Scientist: The target is a Knr4/Smi1-like domain-containing protein.

Target sequence: MWKNMILEIGDILKSVNYKLNTPATDTEVQRLREHVKEKFNVDLPSEYEEFLKTVNGLDFDGLVLYGVDSSLLETKKDEHICGFIDTNEIWYENEFQKEYLFFGDSNIAWFCKSLSDGTYLELDKPSGTVMNTYNDFNTMLEEALKITLL

Starting minibinder: MEELIETVRTFLELKAAGELDEESKEVIFSRLEQIIEENGLSNAQLFMLAHSSGEFTEEEVRAVRRDFVIYLLAKKKRREAYIKRTGRPPPR

The predicted pose of the binder on its target:
């Protein structure tokens, strides 16, 4: 489902001699999981971990989906990765944003999980108004990717 | 709105005629970039407007958007290569 959209994005990137980010390894995802638990006292959704093992973050047509931070990678890569921890720490400079775990953003939206009730949300940037709700990570991911692929 | 519709129509007409070359794409896509900039739009908003006009099918809009995104990526790649080679942003 969303994996087919990733393949479509990969085909587009290939036509200009770009490629998708290298998938994160099991070790790299485990490191992220441990650091996220330590820093934010939250668990990563298993569906997000599966995304990372498919493609380690994405920056495509205005959509940014976060990946395993470069400092946690087993090998240095010449790839642009918007780090999950680093980016959430930036958002958390605003106190109200600490009620969410952020997975990605565009110029007009944040894609996140509410830590109070576990729902997945699209929030308006910068107002924080809830624009859409989703039952799980994969549904939110599919809708975000559809916006880039119409 | 008229400019957007005409630009998209021109793309589709040239493509159907087998006359869509790189020079034509440059003209068409630079015009789409200009429309975006002048109106403060995202790419998604631009193509949502094109679709909502009723003049184009979803498949037609997707085809224009796909090539536009490829154009933008190629342009970004050329800019990045220039900066890496020279240490300065390209003049234009």
């Amino acid at each position: 489902m969303w994996k087919n959209m990733i393949l479509e994005i990969g085909d587009i990137l290939k036509s200009v001699n770009y490629k998708l980010n290298t998938p994160a390894t099991d070790t790299e995802v485990q490191r992220l999981r441990e650091h996220v638990k330590e820093k934010f006292n939250v668990d990563l959704p298993s569906e997000y971990e599966e995304f990372l093992k498919t493609v380690n973050g994405l920056d495509f047509d205005g959509l940014v989906l976060y990946g395993v931070d470069s400092s946690l990678l087993e090998t240095k890569k010449d790839e642009h990765i918007c780090g999950f921890i680093d980016t959430n720490e930036i958002w958390y400079e605003n106190e109200f944003q600490k009620e969410y775990l952020f997975f990605g953003d565009s110029n007009i939206a944040w894609f996140c999980k509410s830590l109070s009730d576990g729902t997945y949300l699209e929030l308006d940037k910068p107002s924080g108004t809830v624009m859409n709700t989703y039952n799980d990570f994969n549904t939110m991911l599919e809708e975000a990717l559809k916006i880039t692929l119409l | 709105m008229e400019e957007l519709i005409e630009t998209v129509r021109t793309f589709l007409e040239l493509k159907a005629a087998g006359e869509l070359d790189e020079e034509s794409k440059e003209v068409i896509f630079s015009r789409l970039e200009q429309i975006i900039e002048e109106n403060g739009l995202s790419n998604a908003q631009l193509f949502m407007l094109a679709h909502s006009s009723g003049e184009f099918t979803e498949e037609e809009v997707r085809a224009v958007r796909r090539d536009f995104v490829i154009y933008l990526l190629a342009k970004k790649k050329r800019r990045e290569a220039y900066i890496k080679r020279t240490g300065r942003p390209p003049p234009r």

Colleague: All the structures and outcomes here are computed predictions, with nothing measured experimentally.

Scientist: What is the expected effect of L72Q on binding?

Colleague: It is expected to enhance binding, so this variant becomes the incumbent. In the binder's fourth helix, L72 has no steady contact with the target, while glutamine just grazes target D61. Binder L73 also loses its contact with target Y18. A neutral amide may suit the edge of that aspartate better than a hydrocarbon, though so light a touch explains little.

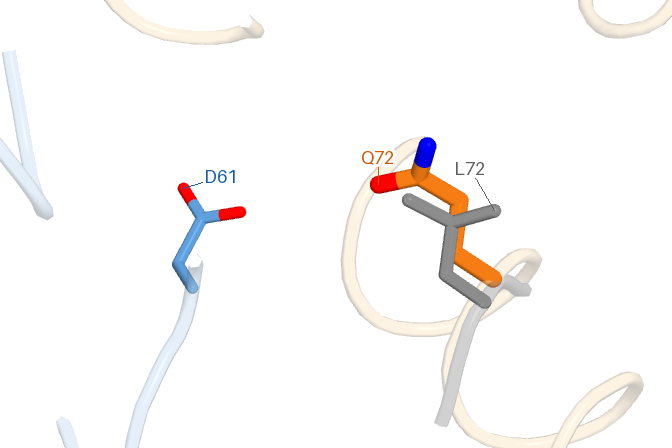
Close-up of L72Q and target D61, with the old side chain gray, the new one orange and target residues blue. Throughout, dashed lines are the polar contacts of just the one model drawn; the description keeps to bonds found in a majority of the models.

Scientist: Say we add R78E to that. Gain, loss, or no real change?

Colleague: No real change is predicted, and the incumbent keeps R78. Neither arginine nor glutamate makes steady contact with the target from this fourth-helix position, which probably explains why reversing the charge is tolerated.

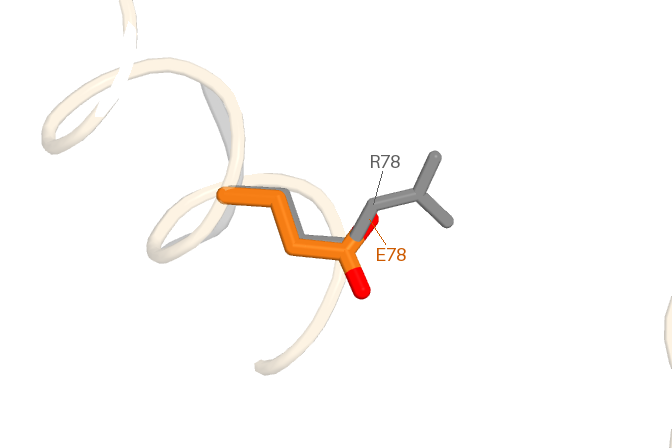
Close-up of R78E, with no target residue near enough to be drawn.

Scientist: Is L49K worth synthesizing if my goal is tighter binding?

Colleague: Likely so: it is predicted to bind better, and it joins L72Q in the incumbent. Position 49 is in the binder's third helix, and neither side chain engages the target steadily, so the contacts don't explain the gain. Lysine might be more comfortable in solvent than leucine, but that is conjecture.

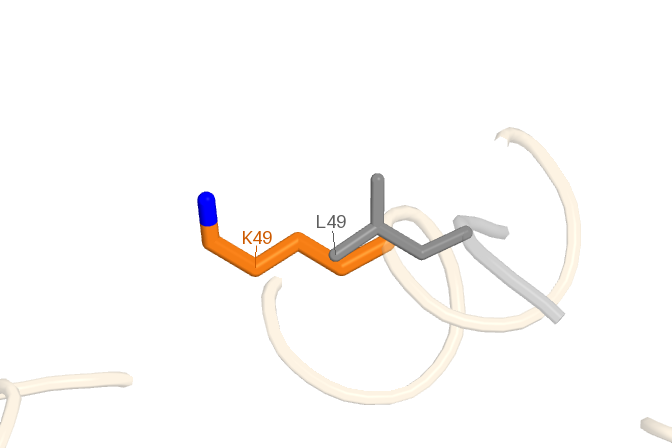
Close-up of L49K, with no target residue near enough to be drawn.

Scientist: Would you label R62M a gain, a loss or neutral?

Colleague: A large predicted loss, so R62 stays. From the fourth helix, this arginine forms a salt bridge with target E8, hydrogen-bonds to the backbone of target L149 and rests against target L150. With methionine, the binder has no reliable modelled placement. Methionine is long and flexible but has neither a charge nor a hydrogen-bond donor, which suggests that arginine's polar tip is what matters.

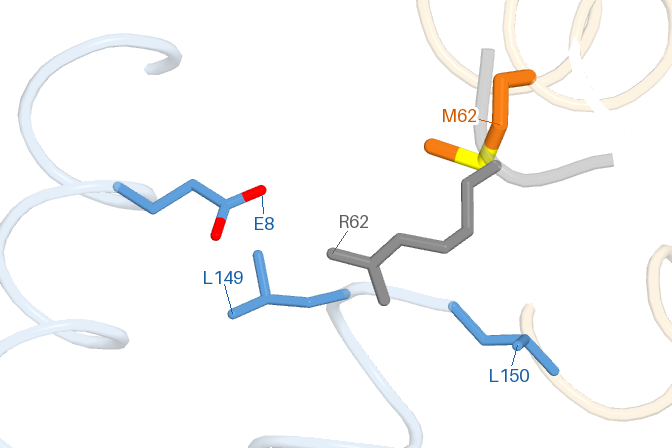
Close-up of R62M with target E8, L149 and L150.

Scientist: How does R65A affect the binder's recognition of the target?

Colleague: Predicted recognition suffers badly, and the replacement is dropped. Binder R65, about a helical turn beyond R62, pairs with the charge of target D61, hydrogen-bonds to the backbone of target I147 and T148, and lies against T148. It thus links an acidic loop residue to the end of the target's last helix. Alanine's methyl group cannot span that gap, which plausibly explains why the complex can no longer be modelled with confidence.

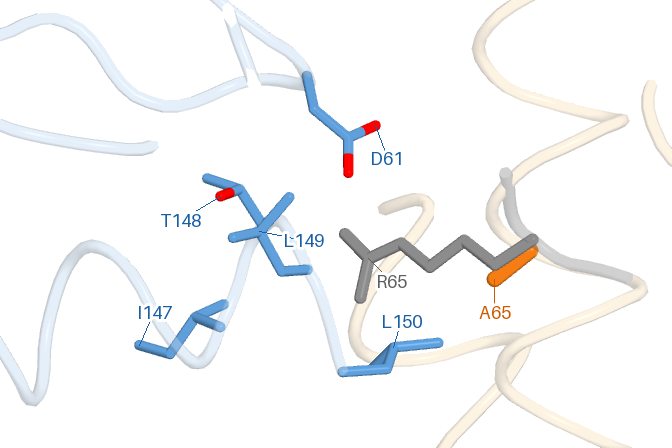
Close-up of R65A with target D61, I147, T148, L149 and L150.

Scientist: Is Q72H a gain-of-affinity replacement?

Colleague: No, predicted affinity falls sharply, and the incumbent keeps Q72. Glutamine brushes target D61, whereas histidine makes no steady contact. Further back along the helix, binder V61 also loses its packing against target L150. A stiff ring may fit less well than a flexible amide and shift how the helix lies.

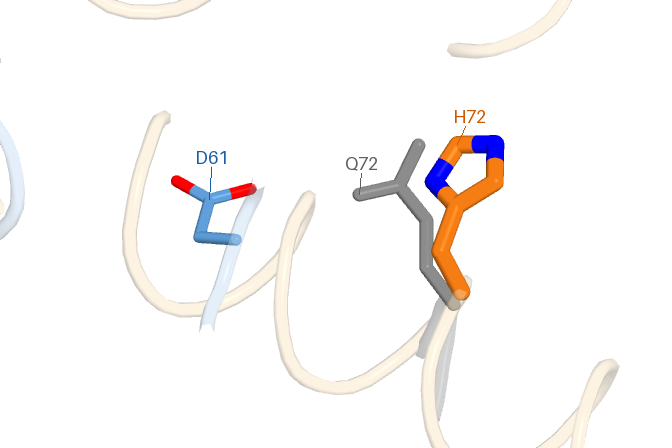
Close-up of Q72H with target D61.

Scientist: What should I expect from R62L?

Colleague: It is expected to diminish binding greatly, so the arginine remains. No dependable binding arrangement emerges with leucine. In principle it could nestle against target L150, but it cannot replace the salt bridge to target E8 or the hydrogen bond to the target's L149 backbone. Together with methionine, this suggests that hydrophobic bulk alone is insufficient here.

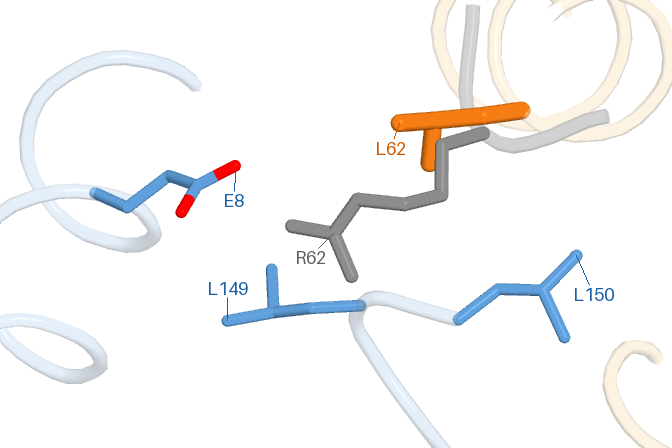
Close-up of R62L with target E8, L149 and L150.

Scientist: Suppose we put in Q72N. Does binding gain, lose or hold steady?

Colleague: It loses heavily in the prediction, and the incumbent stands. Asparagine keeps the amide on a chain one carbon shorter, yet the binder's position on the target becomes uncertain. Reach may matter, although glutamine's faint contact with target D61 hardly accounts for so large an effect.

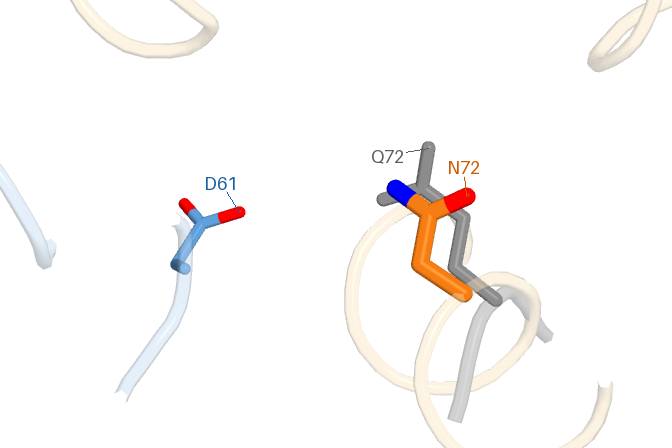
Close-up of Q72N with target D61.

Scientist: Would Q72R be worth making for tighter binding?

Colleague: No, it is predicted to bind far worse, so Q72 stays. Arginine might seem a natural partner for target D61, which glutamine only skims, but no trustworthy complex is predicted. Binder R65 already pairs with that aspartate and binder N43 hydrogen-bonds to it, so another large cation may crowd the site. Glutamine fares better than leucine, histidine, asparagine and arginine, perhaps because it combines suitable length, flexibility and neutral polarity.

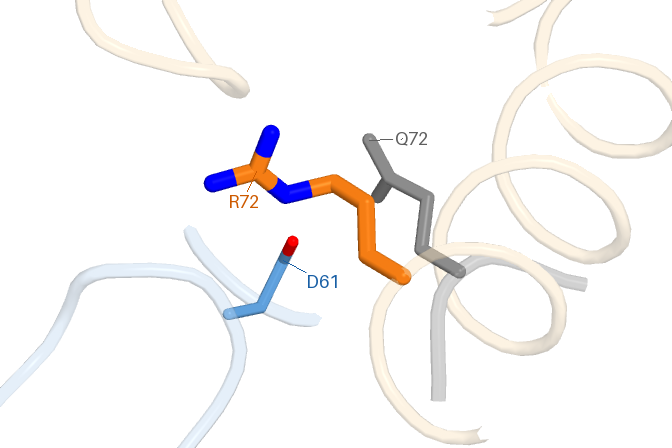
Close-up of Q72R with target D61.

Scientist: How would you label E58R: gain, loss or neutral?

Colleague: A predicted loss, and it is not kept. In the incumbent, E58 of the fourth helix sits against target L150, while arginine makes only glancing contact. The poorer packing may be responsible. Placing a positive charge one turn from binder R62 could also be unfavorable.

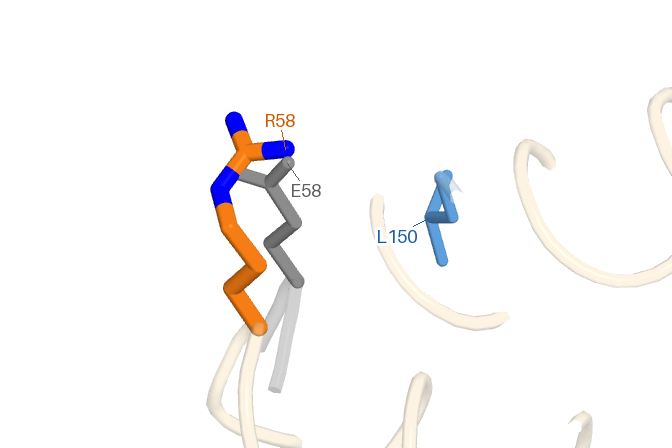
Close-up of E58R with target L150.

Scientist: Can you help me understand what R66Y does to recognition?

Colleague: Recognition is predicted to suffer severely, so the incumbent keeps R66. This fourth-helix arginine leans on target I12, presumably through its hydrocarbon stem. With tyrosine, the binder finds no convincing placement. The rigid ring may fit poorly, and the positive charge may be missed near the target's acidic E8 and D11, though R66 shows no salt bridge to either.

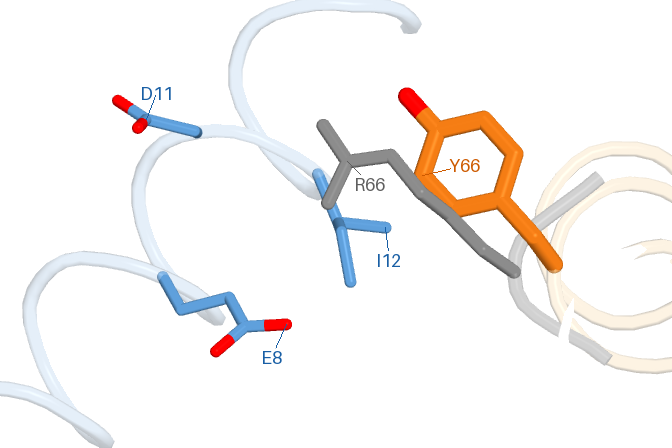
Close-up of R66Y with target E8, D11 and I12.

Scientist: Does K77M raise affinity?

Colleague: No, it greatly reduces predicted affinity and is set aside. Farther along the fourth helix, K77 hydrogen-bonds to the backbone of target V16 and lies against target Y18. Methionine preserves the contact with that ring but loses the hydrogen bond, and binder V61 comes away from target L150. Lysine's amino group may help hold the whole helix in position.

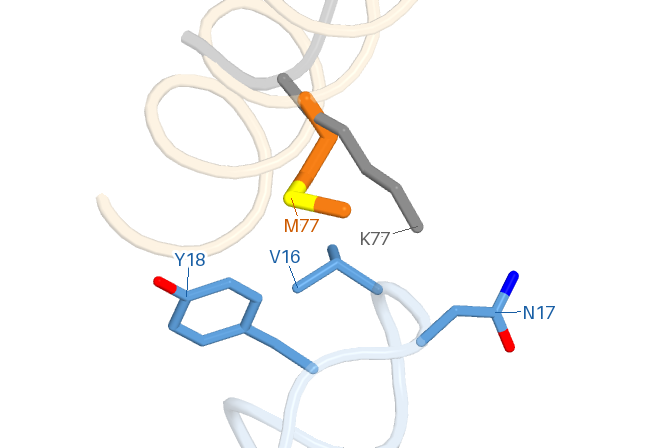
Close-up of K77M with target V16, N17 and Y18.

Scientist: And the expected effect of K77L?

Colleague: Binding is expected to weaken greatly, so K77 remains. Leucine makes nonpolar contact with both V16 and Y18 on the target, but cannot donate lysine's hydrogen bond. Binder V61 again loses target L150. The added packing apparently does not compensate.

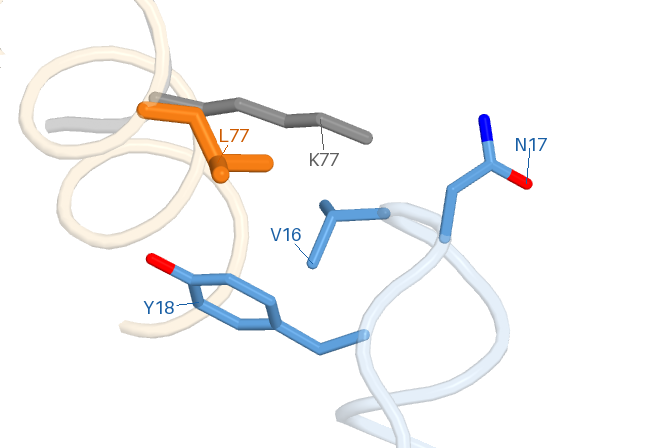
Close-up of K77L with target V16, N17 and Y18.

Scientist: Say we engineer in K77I. Gain, loss, or no real change?

Colleague: A predicted loss, though smaller than with methionine or leucine, and the incumbent is unchanged. Isoleucine touches target V16 and Y18 without the backbone hydrogen bond, and binder V61 loses target L150 once more. Binder R65 picks up contact with target L149, which might soften the damage. The missing polar tip is the likeliest common cause across these replacements.

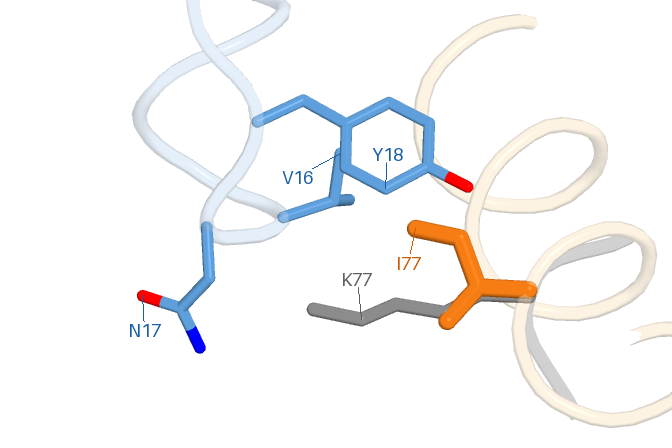
Close-up of K77I with target V16, N17 and Y18.

Scientist: Is H51Y worth synthesizing for tighter binding?

Colleague: Likely yes: predicted binding improves, and this variant becomes the incumbent. Neither histidine nor tyrosine holds a steady contact with the target from this third-helix position, so the contacts leave the gain unexplained. An indirect effect on the binder's own packing is possible.

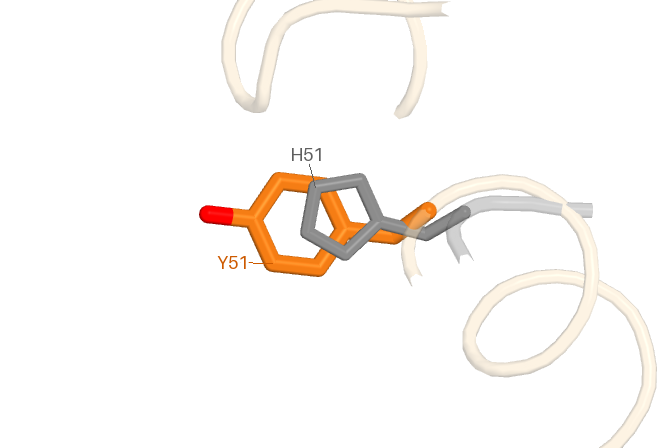
Close-up of H51Y, with no target residue near enough to be drawn.

Scientist: Which design comes out best overall?

Colleague: The one carrying L72Q, L49K and H51Y. It is predicted to bind far better than the start, with a confidently modelled interface.

Final sequence: MEELIETVRTFLELKAAGELDEESKEVIFSRLEQIIEENGLSNAQLFMKAYSSGEFTEEEVRAVRRDFVIYQLAKKKRREAYIKRTGRPPPR

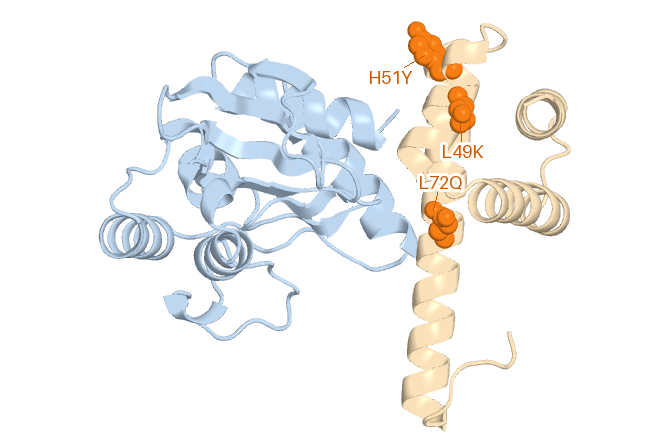
The whole final complex, with the target pale blue, the binder pale orange and side chains that differ from the start as orange spheres.

Scientist: So what does this target want from a binder?

Colleague: The predictions favor a helix with long, positively charged side chains that both pack and make polar bonds. Binder R62 pairs with target E8, while binder R65 pairs with target D61 and bonds to the target's backbone at I147, T148 and L150. Binder K77 reaches the backbone of target V16 beside Y18, and binder R66 covers target I12.

Around these, the final model has binder N43 hydrogen-bonding to target D61, along with nonpolar packing: binder M48 and V61 against target L150, binder V69 against target F60 and D61, and binder L73 against target V16. No round tests those positions directly. Among those tested, the predictions favor glutamine at binder position 72, glutamate over arginine at 58, and lysine at 49 and tyrosine at 51, both without steady target contact.

They disfavor nonpolar replacements at binder positions 62, 65 and 77, tyrosine at 66, and adding an arginine at 72 simply because an acidic target residue lies nearby.